# Mutating a helical minibinder against an acylphosphatase

Target, acylphosphatase from Thermogymnomonas acidicola: MGMKSYRVRFFGRVQGVNFRRSTADMARRLGVRGWVMNMPDGSVEALLQGPEERVRELVDYCRTSIRLASVTRVQLEEVEAEEFMDFTVRL

Starting binder, 86 residues: MPSSASSEPEEEWRRYFEELAGKVSDPEARRILREIIAIFVRAAGRRYGEGEERLRRALRALYEALKRAKDPSYEPALRALEGLLD

This is the structural model for those sequences.
Amino acid sequence: MGMKSYRVRFFGRVQGVNFRRSTADMARRLGVRGWVMNMPDGSVEALLQGPEERVRELVDYCRTSIRLASVTRVQLEEVEAEEFMDFTVRL
Amino acid sequence: MPSSASSEPEEEWRRYFEELAGKVSDPEARRILREIIAIFVRAAGRRYGEGEERLRRALRALYEALKRAKDPSYEPALRALEGLLD
């Protein structure tokens, strides 16, 4: 099994700029599962589950390619998580 | 070194709404905030996804109640809610 789980937090101008939907759309294209959520401090947190290469591609996309967003910092940590069946947008 | 362990995302929102409830005097908004907090408390230790429709309805009701109050001190909360509600 090549599936791993990562908790990622994106800082910057990442809320109100279609960031969560853009992340979810690309995750589904890459076959990455999990979720993405706005946080009260203005950041966006995601759980990204998939092969390490696919997760890296998704993180790079989120950092650089969501037109209205401006990511200034990313925190990434491999974690243990139960298996997800899809990718969902939460709060 | 102080403890800075990551908290569950839902717990961060619960703390946010508890703090907000201490600052808001509008009675309707306070009632809605208690419902929102209860949803997060019930979800503690589990993923809260099954109450998501109820939560979104409550968040929208909170937004409308705070907006109707026309109190400038609610502007930060209104902005946070706009980000959640699309």

The binder's first helix initially lay across the target's strand residues Trp35, Met37 and Met39 and loop residue Pro40. Other helices met the target's C-terminal Leu91, while the binder's tail reached target Arg20.

All structures and outcomes here are unverified computational predictions. Each trial was compared with the template, the best design up to that point, and all mutations were in the binder.

## Trial 1: Tyr48→Met

Tyr48→Met was predicted to be neutral. Neither side chain made steady contact with the target from this loop position, and the template kept Tyr48.

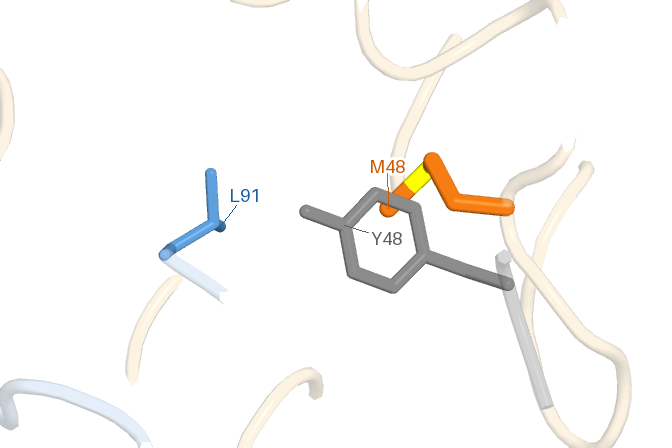
Tyr48→Met near target Leu91, with the old side chain gray, the new one orange and target residues blue. Each close-up shows one of several predicted models, with close polar atoms joined by dashes; a bond that most other predictions lack is treated as absent in the text.

## Trial 2: Trp13→Met and Leu84→Ile

With Trp13→Met and Leu84→Ile, the modelled interaction got stronger. In helix 1, Trp13 had hydrogen-bonded to the target's Asn38 backbone and touched Met39, Pro40 and Leu91; Met13 lost that bond and lay against Met37 and Pro40. In helix 4, Ile84 kept target Leu91 and added Pro40. Flexible methionine may suit this nonpolar patch, though neither mutation was isolated. Both entered the template.

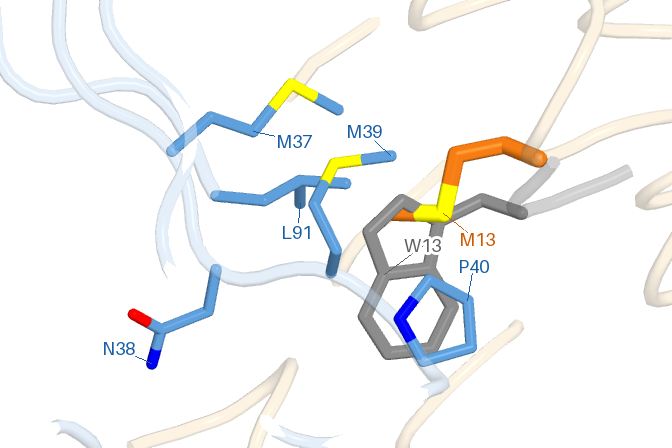
Trp13→Met with target Met37, Asn38, Met39, Pro40 and Leu91.

## Trial 3: Pro9→Ala

Pro9→Ala was predicted to improve binding. Proline in helix 1 had touched target Arg7, Trp35 and Met39. Alanine kept only Trp35, but binder Ser6 gained a hydrogen bond to that tryptophan. A small, helix-favoring residue may have let this stretch settle better. Ala9 was carried forward.

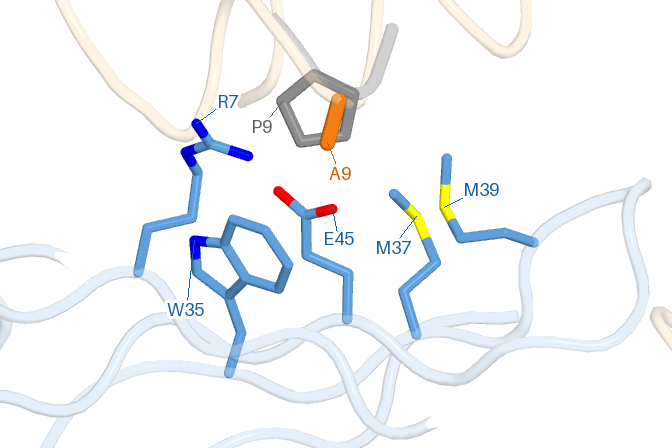
Pro9→Ala with target Arg7, Trp35, Met37, Met39 and Glu45.

## Trial 4: Phe40→Tyr

Phe40→Tyr came out ahead in the prediction and joined the template. Both rings, in helix 2, only grazed target Leu91, so the benefit was probably indirect. Binder Arg47 gained a hydrogen bond to the Leu91 backbone, and binder Arg56 no longer sat near the like-charged target Arg20.

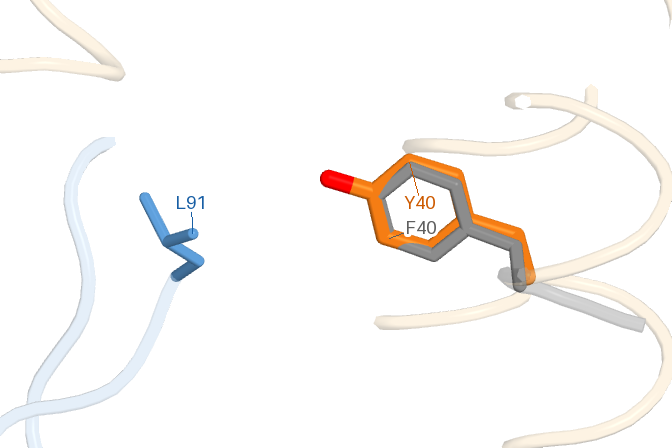
Phe40→Tyr beside target Leu91.

## Trial 5: Arg47→Leu

Arg47→Leu was predicted to be strongly deleterious and was dropped. This loop arginine had hydrogen-bonded to the target's Leu91 backbone, which a leucine side chain cannot do. The variant could not be placed reliably on the target, leaving the cause uncertain.

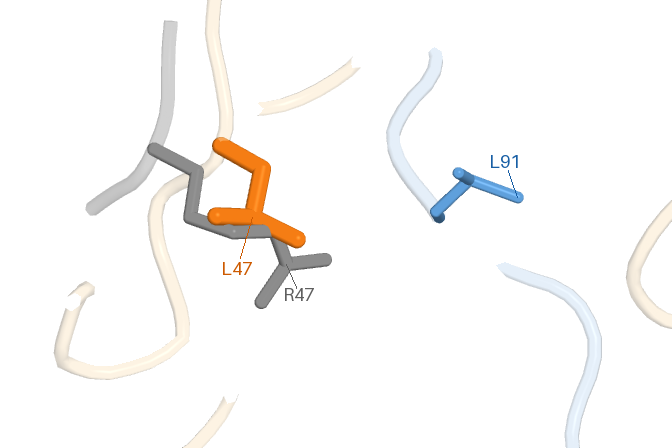
Arg47→Leu, overlaid on the template's pose, with target Leu91.

## Trial 6: Glu8→Asn

Glu8→Asn left predicted binding essentially unchanged. Glutamate in helix 1 had formed a salt bridge with target Arg7, whereas asparagine found no lasting partner. The bridge apparently contributed little. The template retained Glu8.

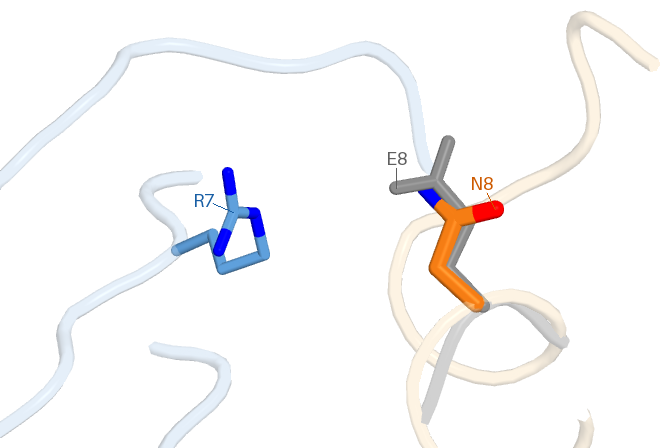
Glu8→Asn beside target Arg7.

## Trial 7: Glu10→Leu and Asp86→Glu

The design carrying Glu10→Leu and Asp86→Glu was predicted to bind more tightly and became the template. In helix 1, Leu10 gave up a salt bridge to target Arg90, only brushing it and Met37. At the C-terminus, Glu86 kept aspartate's hydrogen bonds to target Gly16 and Arg20, added one to Asn38, and rested against Gln15 and Gly16. Binder Tyr48 also met target Arg90 and replaced Arg47 in bonding to the Leu91 backbone. Glutamate's extra reach plausibly helped, but the mutations were tested together.

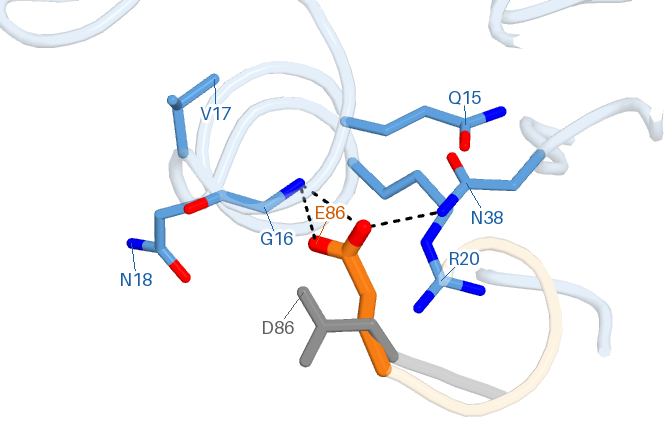
Asp86→Glu with target Gln15, Gly16, Val17, Asn18, Arg20 and Asn38.

## Trial 8: Ser6→Leu and Ile84→Gln

Ser6→Leu with Ile84→Gln came out behind in the prediction, and neither was kept. In helix 1, Leu6 traded serine's hydrogen bonds to target Trp35 and Glu82 for packing against Trp35 and Arg90. Gln84 lost isoleucine's contact with target Leu91, although its backbone bonded to Arg20. Either loss could have mattered.

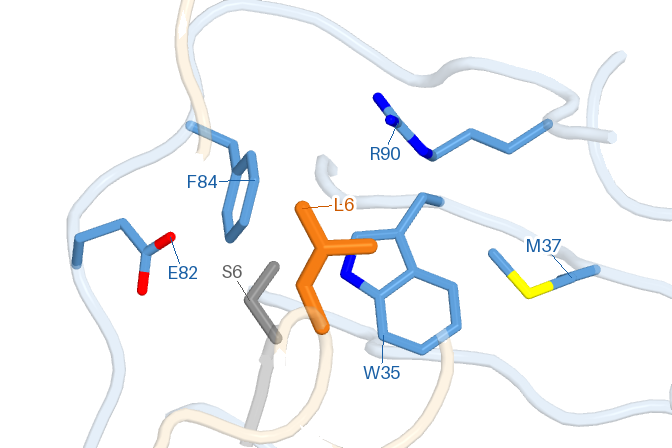
Ser6→Leu with target Trp35, Met37, Glu82, Phe84 and Arg90.

## Trial 9: Ile84→Gln

Ile84→Gln alone was predicted to impair binding and was rejected. Where isoleucine had nestled against target Leu91, glutamine merely skimmed Leu91, Arg20 and Asn38. A polar amide seemed a poor partner for the leucine. This mutation could account for the previous result, leaving the effect of Leu6 unresolved.

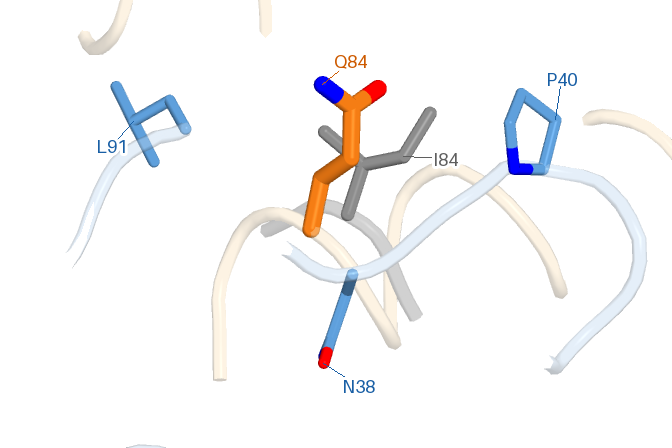
Ile84→Gln with target Asn38, Pro40 and Leu91.

## Trial 10: Ser4→His and Ala9→Leu

After Ser4→His and Ala9→Leu, the modelled interaction got weaker, so the template stood. Position 4, in the N-terminal loop, hardly reached target Glu82 with either residue. Leu9 extended alanine's contact with target Trp35 to Met37, Met39 and Glu45, but binder Ser6 lost its bond to Trp35. As with proline, the larger residue may have displaced that serine, though His4 could also have contributed.

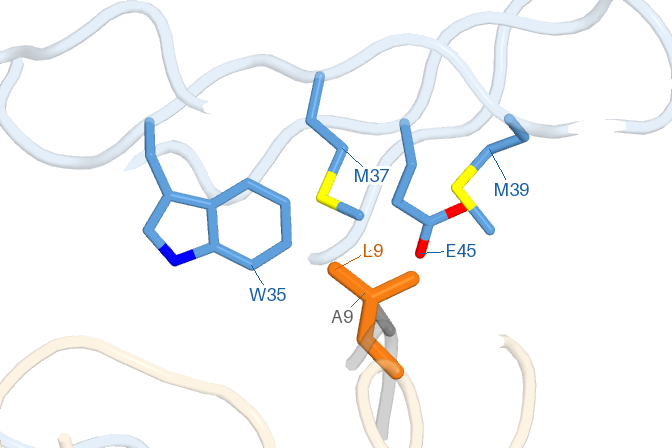
Ala9→Leu with target Trp35, Met37, Met39 and Glu45.

## Trial 11: Met13→Trp and Leu33→Val

Met13→Trp plus Leu33→Val was predicted to be deleterious and was discarded. Tryptophan regained its hydrogen bond to the target's Asn38 backbone but lacked methionine's contact with Met37. Position 33, in helix 2, had no stable target contact before or after. The result fitted a preference for Met13, although Val33 might have disturbed the binder's own packing.

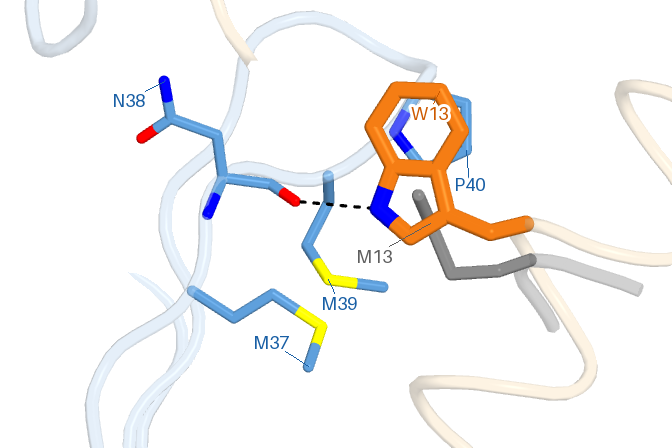
Met13→Trp with target Met37, Asn38, Met39 and Pro40.

## Trial 12: Glu52→Ala and Glu86→Asp

The variant with Glu52→Ala and Glu86→Asp was predicted to bind more weakly and was set aside. In helix 3, Glu52 had touched target Leu91 and bonded to its backbone; alanine scarcely reached it. Asp86 held target Gly16 and Arg20 but lost Gln15 and Asn38. Both shortened side chains shed a hydrogen bond, and their effects could not be separated.

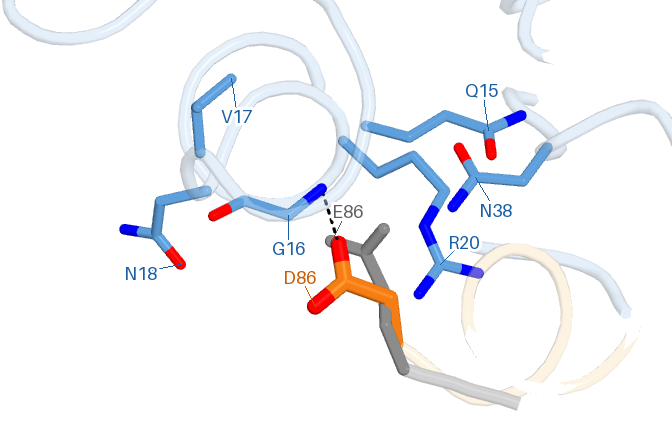
Glu86→Asp with target Gln15, Gly16, Val17, Asn18, Arg20 and Asn38.

## Trial 13: Gly83→Asn

Gly83→Asn came out far behind in the prediction, and Gly83 stayed. Asparagine preserved glycine's backbone hydrogen bond to target Asn38 and added packing and a hydrogen bond with Gln15. These contacts did not explain the result. The end of helix 4 may need glycine's small size or backbone freedom.

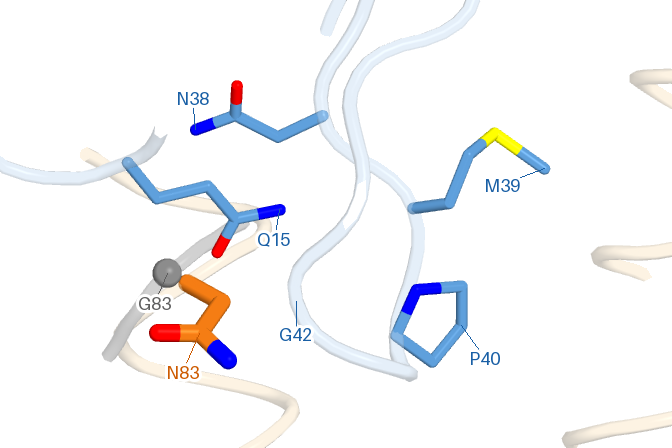
Gly83→Asn with target Gln15, Asn38, Met39, Pro40 and Gly42.

## Trial 14: Leu10→Arg

Leu10→Arg was predicted to impair binding and was not adopted. Leucine had lightly touched target Met37 and Arg90. Arginine bonded to the target's Leu91 backbone but brought a positive charge close to Arg90, and that repulsion probably outweighed the new bond.

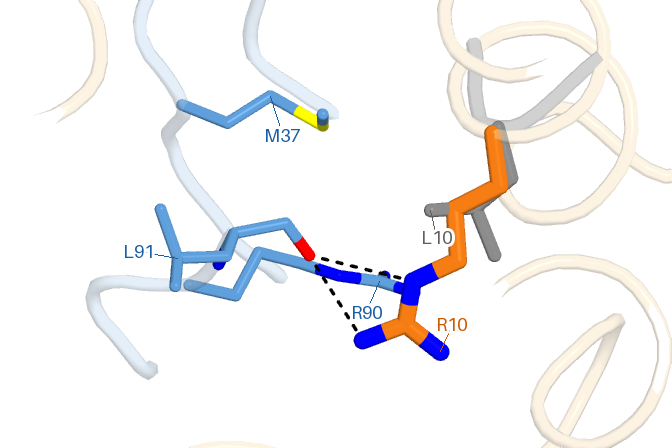
Leu10→Arg with target Met37, Arg90 and Leu91.

## Trial 15: Ala80→Gly and Glu86→Arg

Together, Ala80→Gly and Glu86→Arg made the modelled interaction weaker, and both were dropped. In helix 4, glycine lost most of alanine's contact with target Pro40. Arg86 kept only the backbone bond to target Arg20, giving up Gln15, Gly16 and Asn38. Lost packing, a looser helix or the reversed charge could each have contributed.

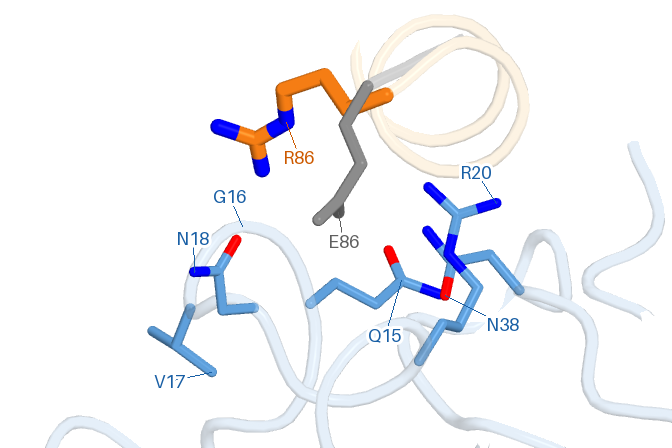
Glu86→Arg with target Gln15, Gly16, Val17, Asn18, Arg20 and Asn38.

## Trial 16: Leu55→Gly

Leu55→Gly was predicted to impair binding severely and was rejected. Leucine in helix 3 had pressed against target Leu91, and without it no dependable binding arrangement emerged. Glycine presumably removed that hydrophobic support and may also have destabilized the helix.

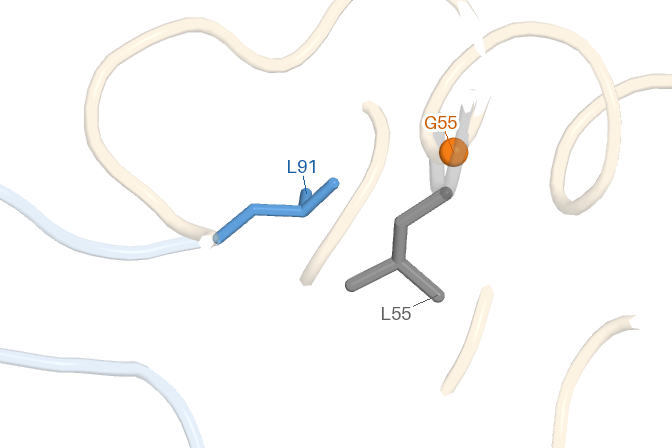
Leu55→Gly, overlaid on the template's pose, with target Leu91.

## Trial 17: Arg56→Phe

With Arg56→Phe, the binder was predicted to bind more weakly, so Arg56 remained. Both residues lay against target Leu91 from helix 3, offering no clear explanation. Arginine's positive charge may suit the target's terminal carboxylate better than an aromatic ring does.

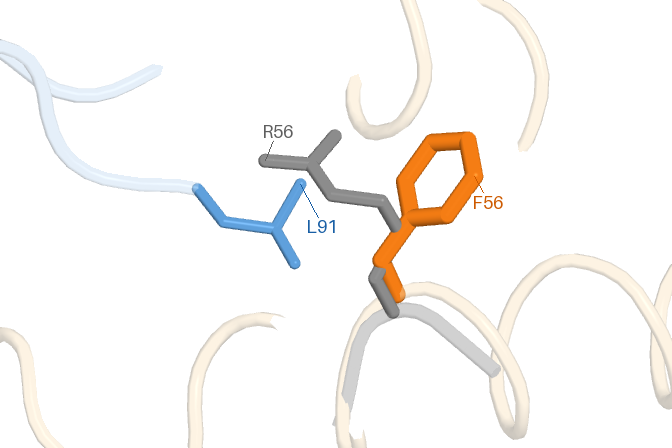
Arg56→Phe beside target Leu91.

## Trial 18: Glu86→Leu

Glu86→Leu was predicted to be deleterious and was not kept. The backbone bond to target Arg20 survived, but glutamate's contacts with Gln15, Gly16 and Asn38 disappeared. Tested alone, this mutation suggested that the site favors a side chain able to accept hydrogen bonds.

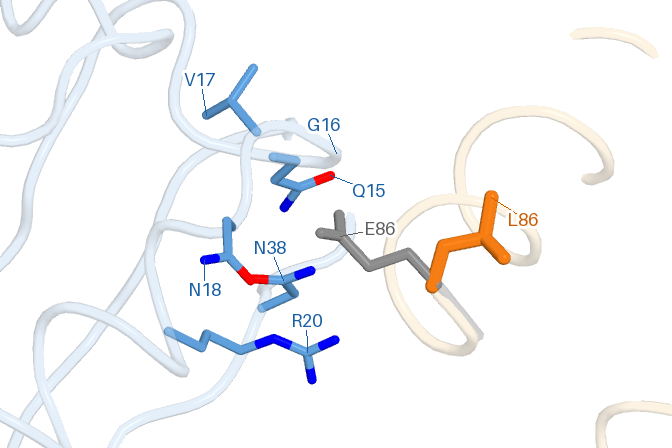
Glu86→Leu with target Gln15, Gly16, Val17, Asn18, Arg20 and Asn38.

## The resulting design

The best design was the template from trial 7, carrying Pro9→Ala, Glu10→Leu, Trp13→Met, Phe40→Tyr, Leu84→Ile and Asp86→Glu. It came out far ahead of the start in the prediction, with a confidently modelled interface.

Final sequence: MPSSASSEALEEMRRYFEELAGKVSDPEARRILREIIAIYVRAAGRRYGEGEERLRRALRALYEALKRAKDPSYEPALRALEGILE

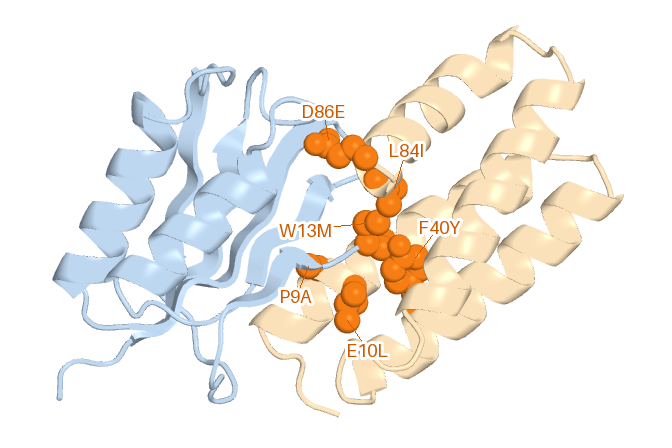
The final complex, with the target pale blue, the binder pale orange and side chains differing from the start as orange spheres.

## What this target wants from a binder

Around target Leu91, the predictions favored hydrophobic side chains at binder positions 55 and 84, together with Arg56 and Tyr40. Binder Tyr48 and Glu52 supplied hydrogen bonds to that leucine's backbone, and Arg47 appeared worth preserving.

Across target Trp35, Met37, Met39 and Pro40, they favored a small residue at binder position 9, which left Ser6 bonded to Trp35, and probably a flexible, nonpolar methionine at 13. The salt bridge from binder Glu8 appeared dispensable. At target Gln15, Gly16, Arg20 and Asn38, they favored glycine at binder position 83 and a long, acidic glutamate at 86.

The predictions argued against a positive charge at binder position 10, a polar residue at 84, and leucine at 47 or 86. The largest predicted losses came from replacing binder Arg47, Leu55 or Gly83, the last despite added contacts.